Designing a nanobody against an LprI-like domain

The surface covered by this nanobody was a helical face of the lysozyme inhibitor LprI-like N-terminal domain-containing protein from Pseudomonadaceae, where charged side chains lay among aliphatic and aromatic ones. Nothing was measured experimentally; all structures and binding effects were computational predictions.

The target sequence was: MKHPLLTIALMTAIAPFAVARNDSPAYSQCMQTAQSTLDMNNCNGAEIERQDARLNSAYKKAIAALEPAQQTQLRDAQRLWIKYRDANCKLYFSLTGGTIDQLNGAGCVLDMTKARADELLKLSEPA

The starting nanobody sequence was: EVQLVESGGGVVQPGRSLRLSCAASGFLFQFYAMHWVRQAPGKGLEWIGNIRFRGKTNYNPSLKSLVTISRDDSTNTLYLQMNSLRAEDTAIYYCARDIFINSDEDYDLEGLDSWGKGTLVTVSS

Structure prediction before any mutation:
């Protein structure tokens, strides 16, 4: 009996973990036990809360380090970013008309929130 | 365009209850923390509380026993339930949108980027 077919099957089972772009251990553990789009969307919701907290902390730190004119610039940029995130993710909430749209739309919000938090932390770093 | 429209205000007797509504449109309502703020005649703005993404609430400690905030994301509607109303509850009541998804306890009224026009509540015998 040859083992190469079992090895190929195990390699294909590993491929789903390539979507761990958000990387938190809590998110990865949640997704490992998820069995439905509802379960996955609850995982996304919990991670959105975590990444939003990280974004808010980074924003507050950046604001506190800035002079008043630069504080105004960052506030304006953040308001524009929120409008852009809404417009960008709104497409996914209606793309197919099916329940997957809620998952993909929440995923869009998650990814953009994580990326924005990273950008704001870099703003606080030395050049 | 972001729109917030409050309703349910009016004249009410002391001791009674009142429920205010805020109809929201033009944004992904479910992902925003939503706030209630009031302004009594001749006074400054007073924060009442908020409700965040996934329904978590935080209240002004002085009002916590008198108010309940809720949301219905399927109808994009924010609610304020007020109980045991008193003359000092006479105010214009505003709903407002926070610029952050999961606003923390240290809110900043300058972070409320969109406001409704308000609804007047008059508590009078």
């Amino acid at each position: 009996m040859k083992h190469p077919l079992l090895t190929i099957a195990l390699m294909t089972a590993i491929a789903p973990f390539a979507v761990a772009r958000n990387d938190s251990p809590a998110y990865s553990q949640c997704m490992q036990t998820a069995q439905s789009t509802l379960d996955m969307n609850n995982c996304n919701g919990a991670e959105i809360e975590r990444q939003d907290a990280r974004l808010n902390s980074a924003y507050k730190k950046a604001i506190a380090a800035l002079e008043p004119a630069q504080q105004t610039q960052l506030r304006d940029a953040q308001r524009l970013w929120i409008k852009y995130r809404d417009a960008n993710c709104k497409l996914y909430f209606s793309l197919t008309g099916g329940t997957i749209d809620q998952l993909n739309g929440a995923g869009c919000v998650l990814d953009m929130t994580k990326a924005r938090a990273d950008e704001l932390l870099k703003l606080s770093e030395p050049a | 365009e972001v729109q917030l429209v409050e309703s349910g205000g009016g004249v009410v007797q002391p001791g009674r209850s009142l429920r205010l509504s805020c109809a929201a449109s033009g944004f992904l309502f479910q992902f925003y923390a939503m706030h209630w703020v009031r302004q009594a005649p001749g006074k400054g703005l007073e924060w009442i509380g908020n409700i965040r993404f996934r329904g978590k609430t935080n209240y002004n400690p002085s009002l916590k026993s008198l108010v309940t905030i809720s949301r219905d994301d399927s109808t994009n509607t924010l609610y304020l339930q007020m109980n045991s109303l008193r003359a000092e509850d006479t105010a214009i009541y505003y709903c407002a949108r926070d610029i952050f998804i999961n606003s923390d306890e240290d809110y900043d009224l300058e972070g409320l980027d969109s406001w409704g026009k308000g609804t007047l509540v008059t508590v009078s015998s």

Numbering ran sequentially along each chain, without an antibody scheme. In the binder's first loop, CDR1, Leu28 and Phe31 met the target's Phe93, while Tyr32 lay against its Ile82 and Asp86. In CDR2, Phe53, Arg54 and Lys56 gathered around target Glu49. In CDR3, residues 99 to 102 covered target Ile48, Asp52, Leu55, Asn56, Tyr59, Ile82 and Arg85. Each trial applied script-chosen swaps to the best design so far, the incumbent.

Trial 1 assessed F31A and D104L; the binder was predicted to fall far below the incumbent. Phe31 had rested against target Phe93 and Val109, whereas Asp104 had no lasting contact. The mutant could not be placed reliably on the target. Losing a ring from a hydrophobic patch was the likelier cause, although the paired swaps could not be separated.

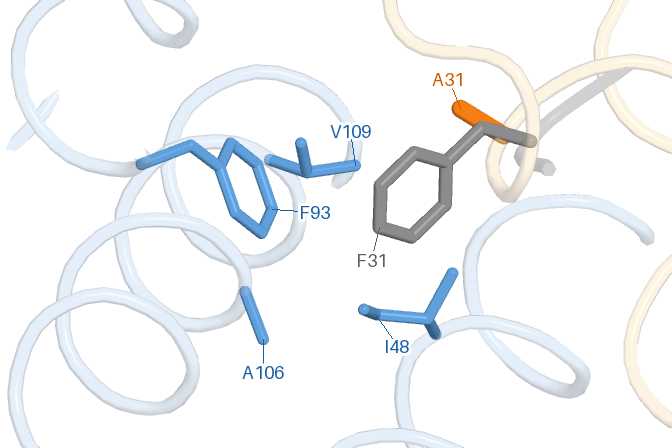
F31A near target Ile48, Phe93, Ala106 and Val109, with the old side chain gray, the new one orange and target residues blue. Here and below, any dashes link polar atoms that lie close in one sampled model; the discussion ignores those that don't recur across predictions.

In trial 2, the F31E and E110Y mutant was classed as strongly reducing predicted affinity. Again no dependable binding arrangement emerged. Binder Glu110 had only grazed target Arg75 and Arg79, so suspicion fell on position 31, where a carboxylate would be poorly suited to a nonpolar surface.

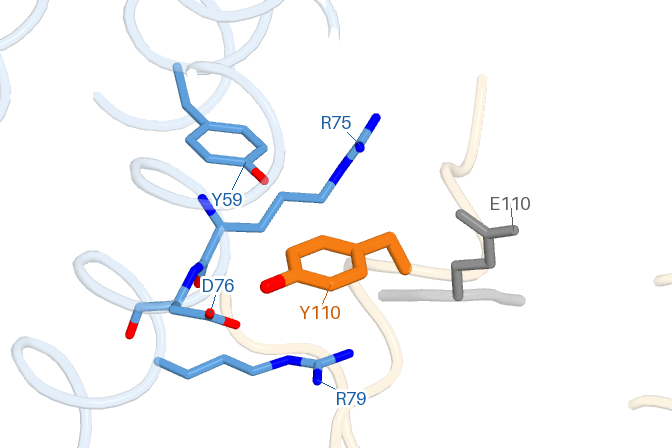
E110Y with target Tyr59, Arg75, Asp76 and Arg79.

Carrying Q30R and G111L in trial 3, the binder formed a far stronger predicted interaction and became the incumbent. Arg30, like the glutamine before it, only brushed target Phe93 and Gln102. Leu111 reached lightly to target Tyr59 and Lys60, where glycine had made no persistent contact. Elsewhere, binder Phe100 gained packing against target Asp52, while Asn102 lost a backbone hydrogen bond to target Asn56. These modest changes did not explain so large a gain.

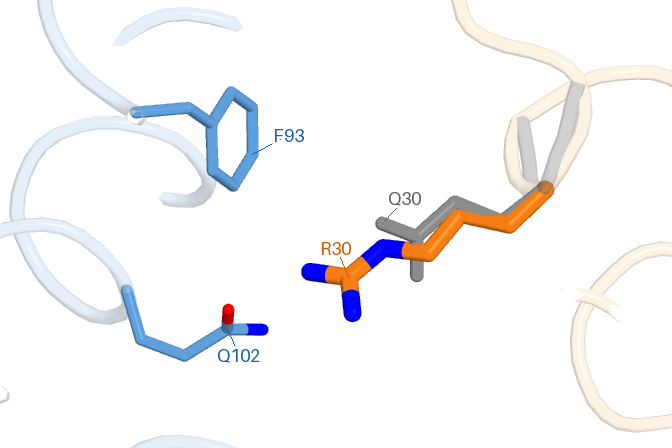
Q30R beside target Phe93 and Gln102.

Trial 4 assessed I99M and S103P; the binder was predicted to outperform the incumbent, and both swaps were kept. Ile99 had contacted target Tyr59 and Ile82, and the longer, more flexible methionine added Gln78. Pro103 skimmed target Asn56, whereas serine had no regular partner. Binder Arg54 also gained contact with target Ala46, and Asn102 a hydrogen bond to the backbone of target Glu49. Broader packing, a loop stiffened by proline, or both could have helped.

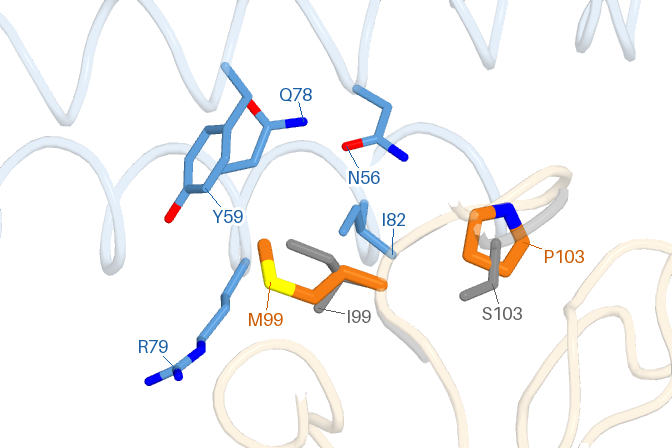
I99M and S103P with target Asn56, Tyr59, Gln78 and Ile82.

The L28D and F100N mutant of trial 5 was classed as much weaker in predicted affinity. Leu28 had lain against target Asp86, Lys90 and Phe93; aspartate kept only a faint touch on Phe93 and may have been repelled by Asp86. Phe100 had spanned target Asp52, Leu55, Asn56 and Tyr59, but asparagine retained only Asn56. Either retreat could have contributed.

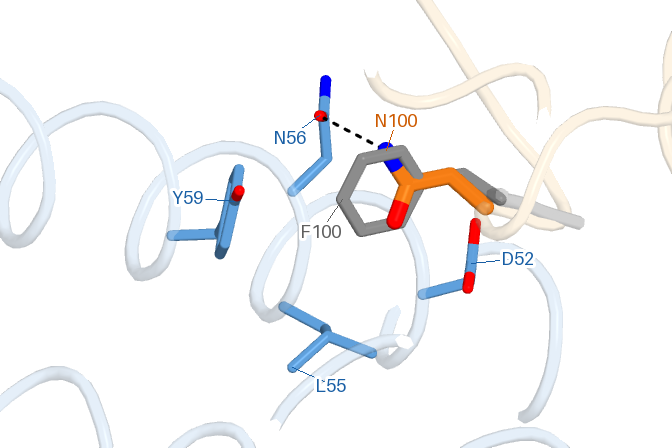
F100N among target Asp52, Leu55, Asn56 and Tyr59.

With I101G and D113Y in trial 6, the modelled interaction was far weaker than the incumbent's. Gly101 preserved the backbone hydrogen bond to target Asp52 but gave up isoleucine's packing against Ile48 and Asp52. Tyr113 lost aspartate's marginal contacts with target Arg79 and Ile82. Glycine plausibly left a gap and loosened the loop, though its share was not isolated.

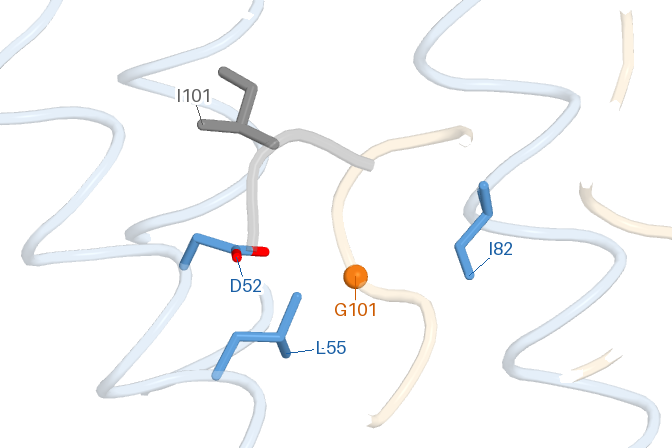
I101G near target Asp52, Leu55 and Ile82, with the old binder laid onto the new pose.

Trial 7 assessed R97M and N102K; the binder was predicted to underperform the incumbent. Arg97 had formed a salt bridge with target Asp86, which neutral methionine exchanged for a glancing contact with Ile82. Lys102 kept the packing against target Glu49 and the backbone bond to Asp52, but lost asparagine's hydrogen bond to the Glu49 backbone. New interactions, including a salt bridge from binder Asp113 to target Arg79, apparently did not compensate.

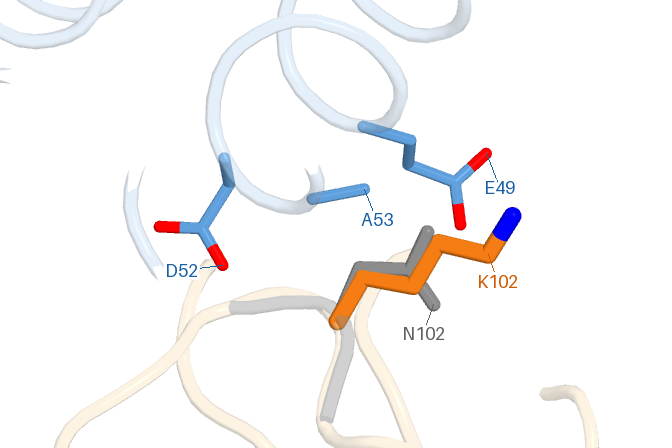
N102K beside target Glu49, Asp52 and Ala53.

In trial 8, the R30Q and P103S mutant, which restored two starting residues, was classed as lowering predicted affinity. In the incumbent, Arg30 had by now settled against target Phe93 and hydrogen-bonded to target Gln102. Glutamine held neither contact, and Ser103 lost proline's light touch on target Asn56. The result supported at least one of the earlier swaps without showing which.

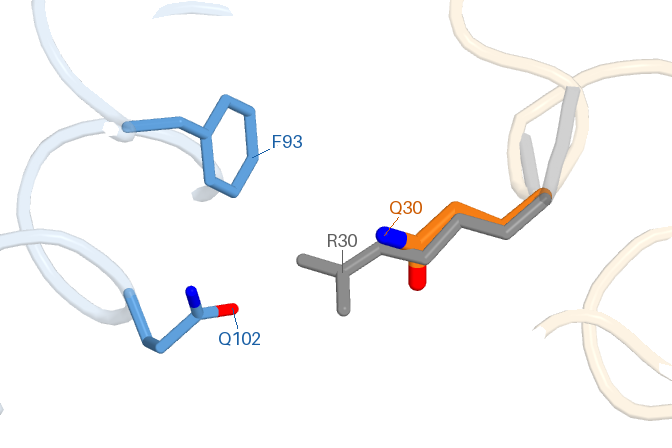
R30Q beside target Phe93 and Gln102.

Carrying Y32N and R54K in trial 9, the binder was expected to bind far more weakly than the incumbent. Tyr32 had covered target Ile82 and Asp86 and hydrogen-bonded to Arg85 and Asp86; the short asparagine scarcely reached the latter pair. Lys54 preserved the salt bridge to target Glu49 and contact with Gly45, losing Ala46. Since that swap conserved the charge, the missing ring seemed the larger problem.

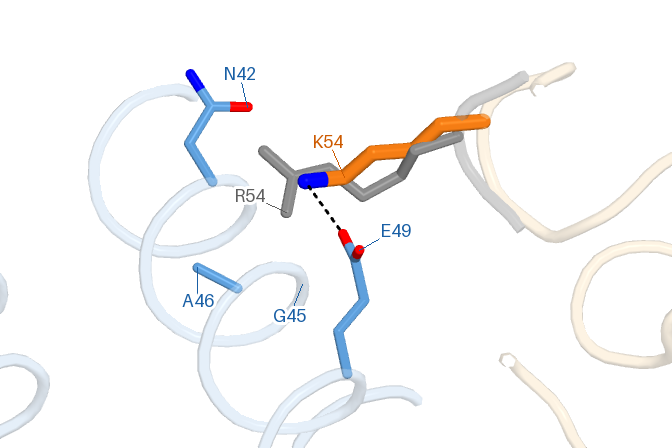
R54K with target Asn42, Gly45, Ala46 and Glu49.

Trial 10 assessed Y32K and I101R; predicted binding fell far short of the incumbent's, and the model found no trustworthy placement. The old side chains had covered target Ile82 and Ile48, respectively, alongside Asp86 and Asp52. Those nearby acids might have seemed to invite positive charges, but long charged chains were probably poor replacements for closely fitted ring and aliphatic surfaces.

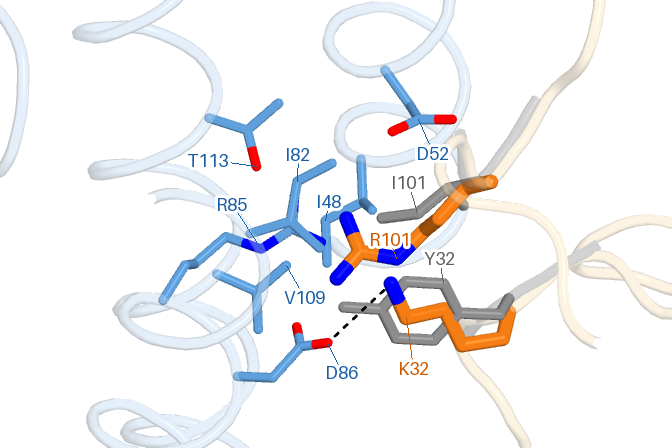
I101R and Y32K with target Ile48, Asp52, Ile82, Arg85 and Asp86.

The F100L and N102H mutant of trial 11 was classed as sharply reducing predicted affinity. Of phenylalanine's partners, Leu100 retained only target Asn56. His102 made backbone hydrogen bonds to target Asp52 and Asn56 but left Glu49, and binder Ile101 slipped away from target Ile48. Keeping position 100 hydrophobic was not enough in this pairing, perhaps because the loop sat differently.

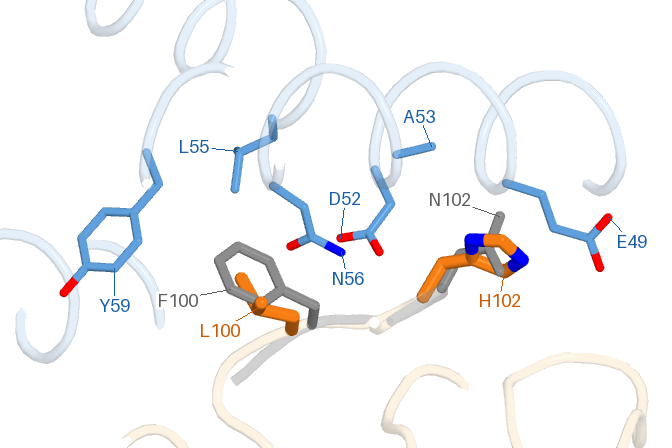
N102H and F100L with target Glu49, Asp52, Leu55, Asn56 and Tyr59.

With R30T and F31H in trial 12, the computed interaction was weaker than the incumbent's. Thr30 lost arginine's hold on target Phe93 and Gln102. His31 still met target Phe93 but no longer Val109. The setback was milder than those involving alanine or glutamate at position 31, consistent with a polar ring doing part of phenylalanine's job, although the accompanying swaps differed.

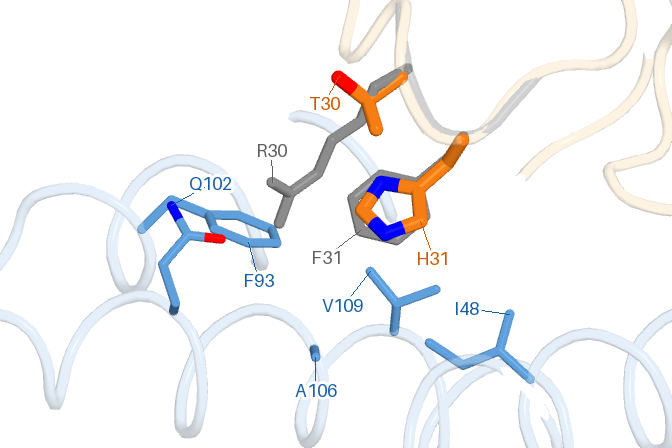
F31H and R30T with target Phe93, Gln102 and Val109.

Trial 13 assessed Y32F and N102F; the binder was predicted to perform like the incumbent, which stayed in place. Phe32 remained against target Ile82 but, lacking a hydroxyl, lost the hydrogen bonds to Arg85 and Asp86. Phe102 kept the packing against target Glu49 and the backbone bond to Asp52. This suggested that the ring mattered more than the hydroxyl at position 32, although gains elsewhere, including a salt bridge from binder Lys56 to target Glu49, may have hidden a cost.

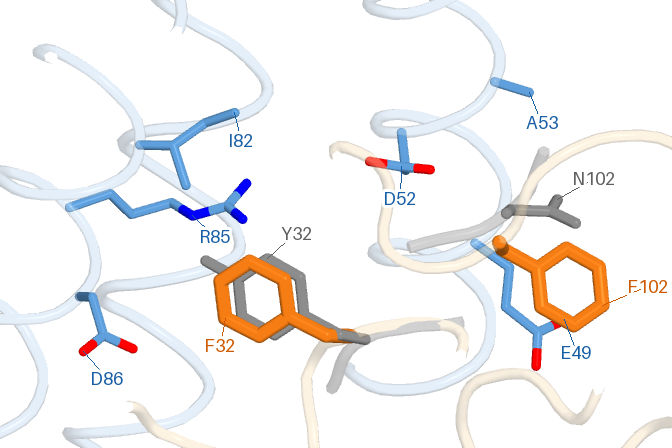
Y32F and N102F with target Glu49, Asp52, Ile82, Arg85 and Asp86.

In trial 14, the M99S and F100Y mutant was classed as greatly lowering predicted affinity. Ser99 just grazed target Ile82, where methionine had stretched across Tyr59, Gln78 and Ile82. Tyr100 kept target Asp52 but met Arg85 in place of Leu55, Asn56 and Tyr59, and binder Tyr32 lost its hydrogen bond to that arginine. Lost bulk, a redirected ring, or both could have been responsible.

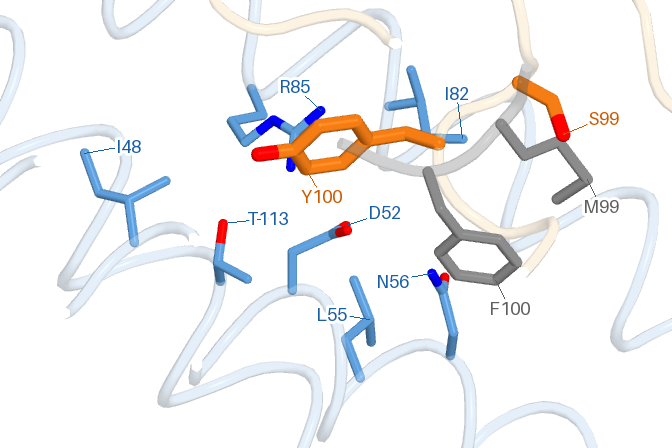
F100Y and M99S with target Asp52, Leu55, Asn56, Ile82 and Arg85.

Carrying F100R and N102Q in trial 15, the binder formed a predicted interaction that roughly matched the incumbent's, and neither swap was kept. Gln102 preserved the packing against target Glu49 and the backbone bond to Asp52. Arg100 contacted only target Asn56, just as asparagine and leucine had in much poorer designs. The contacts did not explain this tolerance, which cautioned against blaming those earlier results solely on lost packing at position 100.

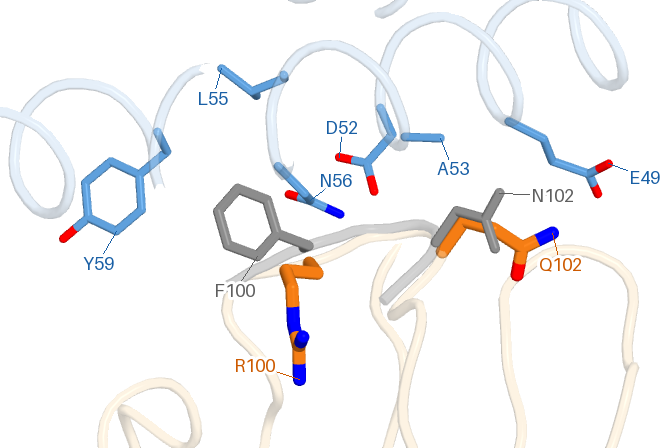
N102Q and F100R with target Glu49, Asp52, Leu55, Asn56 and Tyr59.

The best design overall came from trial 4. It carried Q30R, I99M, S103P and G111L, had a confidently modelled interface, and was predicted to bind far better than the starting nanobody.

Its sequence was: EVQLVESGGGVVQPGRSLRLSCAASGFLFRFYAMHWVRQAPGKGLEWIGNIRFRGKTNYNPSLKSLVTISRDDSTNTLYLQMNSLRAEDTAIYYCARDMFINPDEDYDLELLDSWGKGTLVTVSS

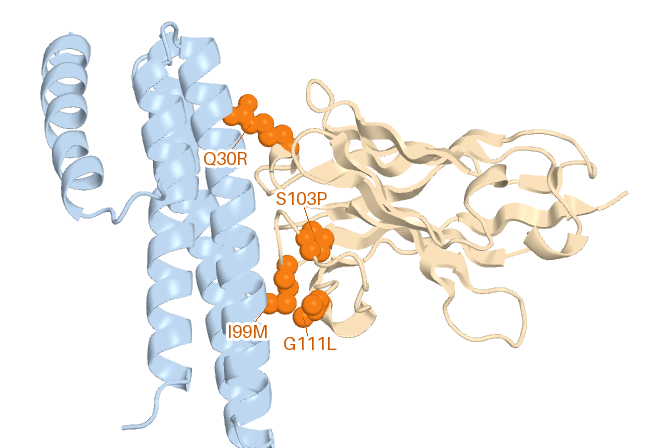
The whole final complex, with the target pale blue, the binder pale orange and side chains that differ from the start as orange spheres.

Because every swap had a partner, preferences at single positions remained inferences. In CDR1, the predictions favored leucine at 28, arginine at 30 and phenylalanine at 31 around target Phe93, with tyrosine or phenylalanine at 32 over target Ile82. The favored design also placed Phe53 against target Ile48, and positive side chains at 54 and 97 opposite target Glu49 and Asp86.

In CDR3, the predictions favored a long nonpolar side chain at 99 and isoleucine at 101, accompanied by Pro103 and Leu111, with the backbone at 101 and 102 bonded to target Asp52. Phenylalanine gave the broadest contact at 100, though arginine was tolerated alongside binder Gln102, and position 102 also accepted phenylalanine in one pairing. The predictions disfavored designs that put asparagine, leucine or tyrosine at 100, removed the arginine at 30 or 97, or traded the packing side chains at 28, 31, 32, 99 and 101 for small or charged ones.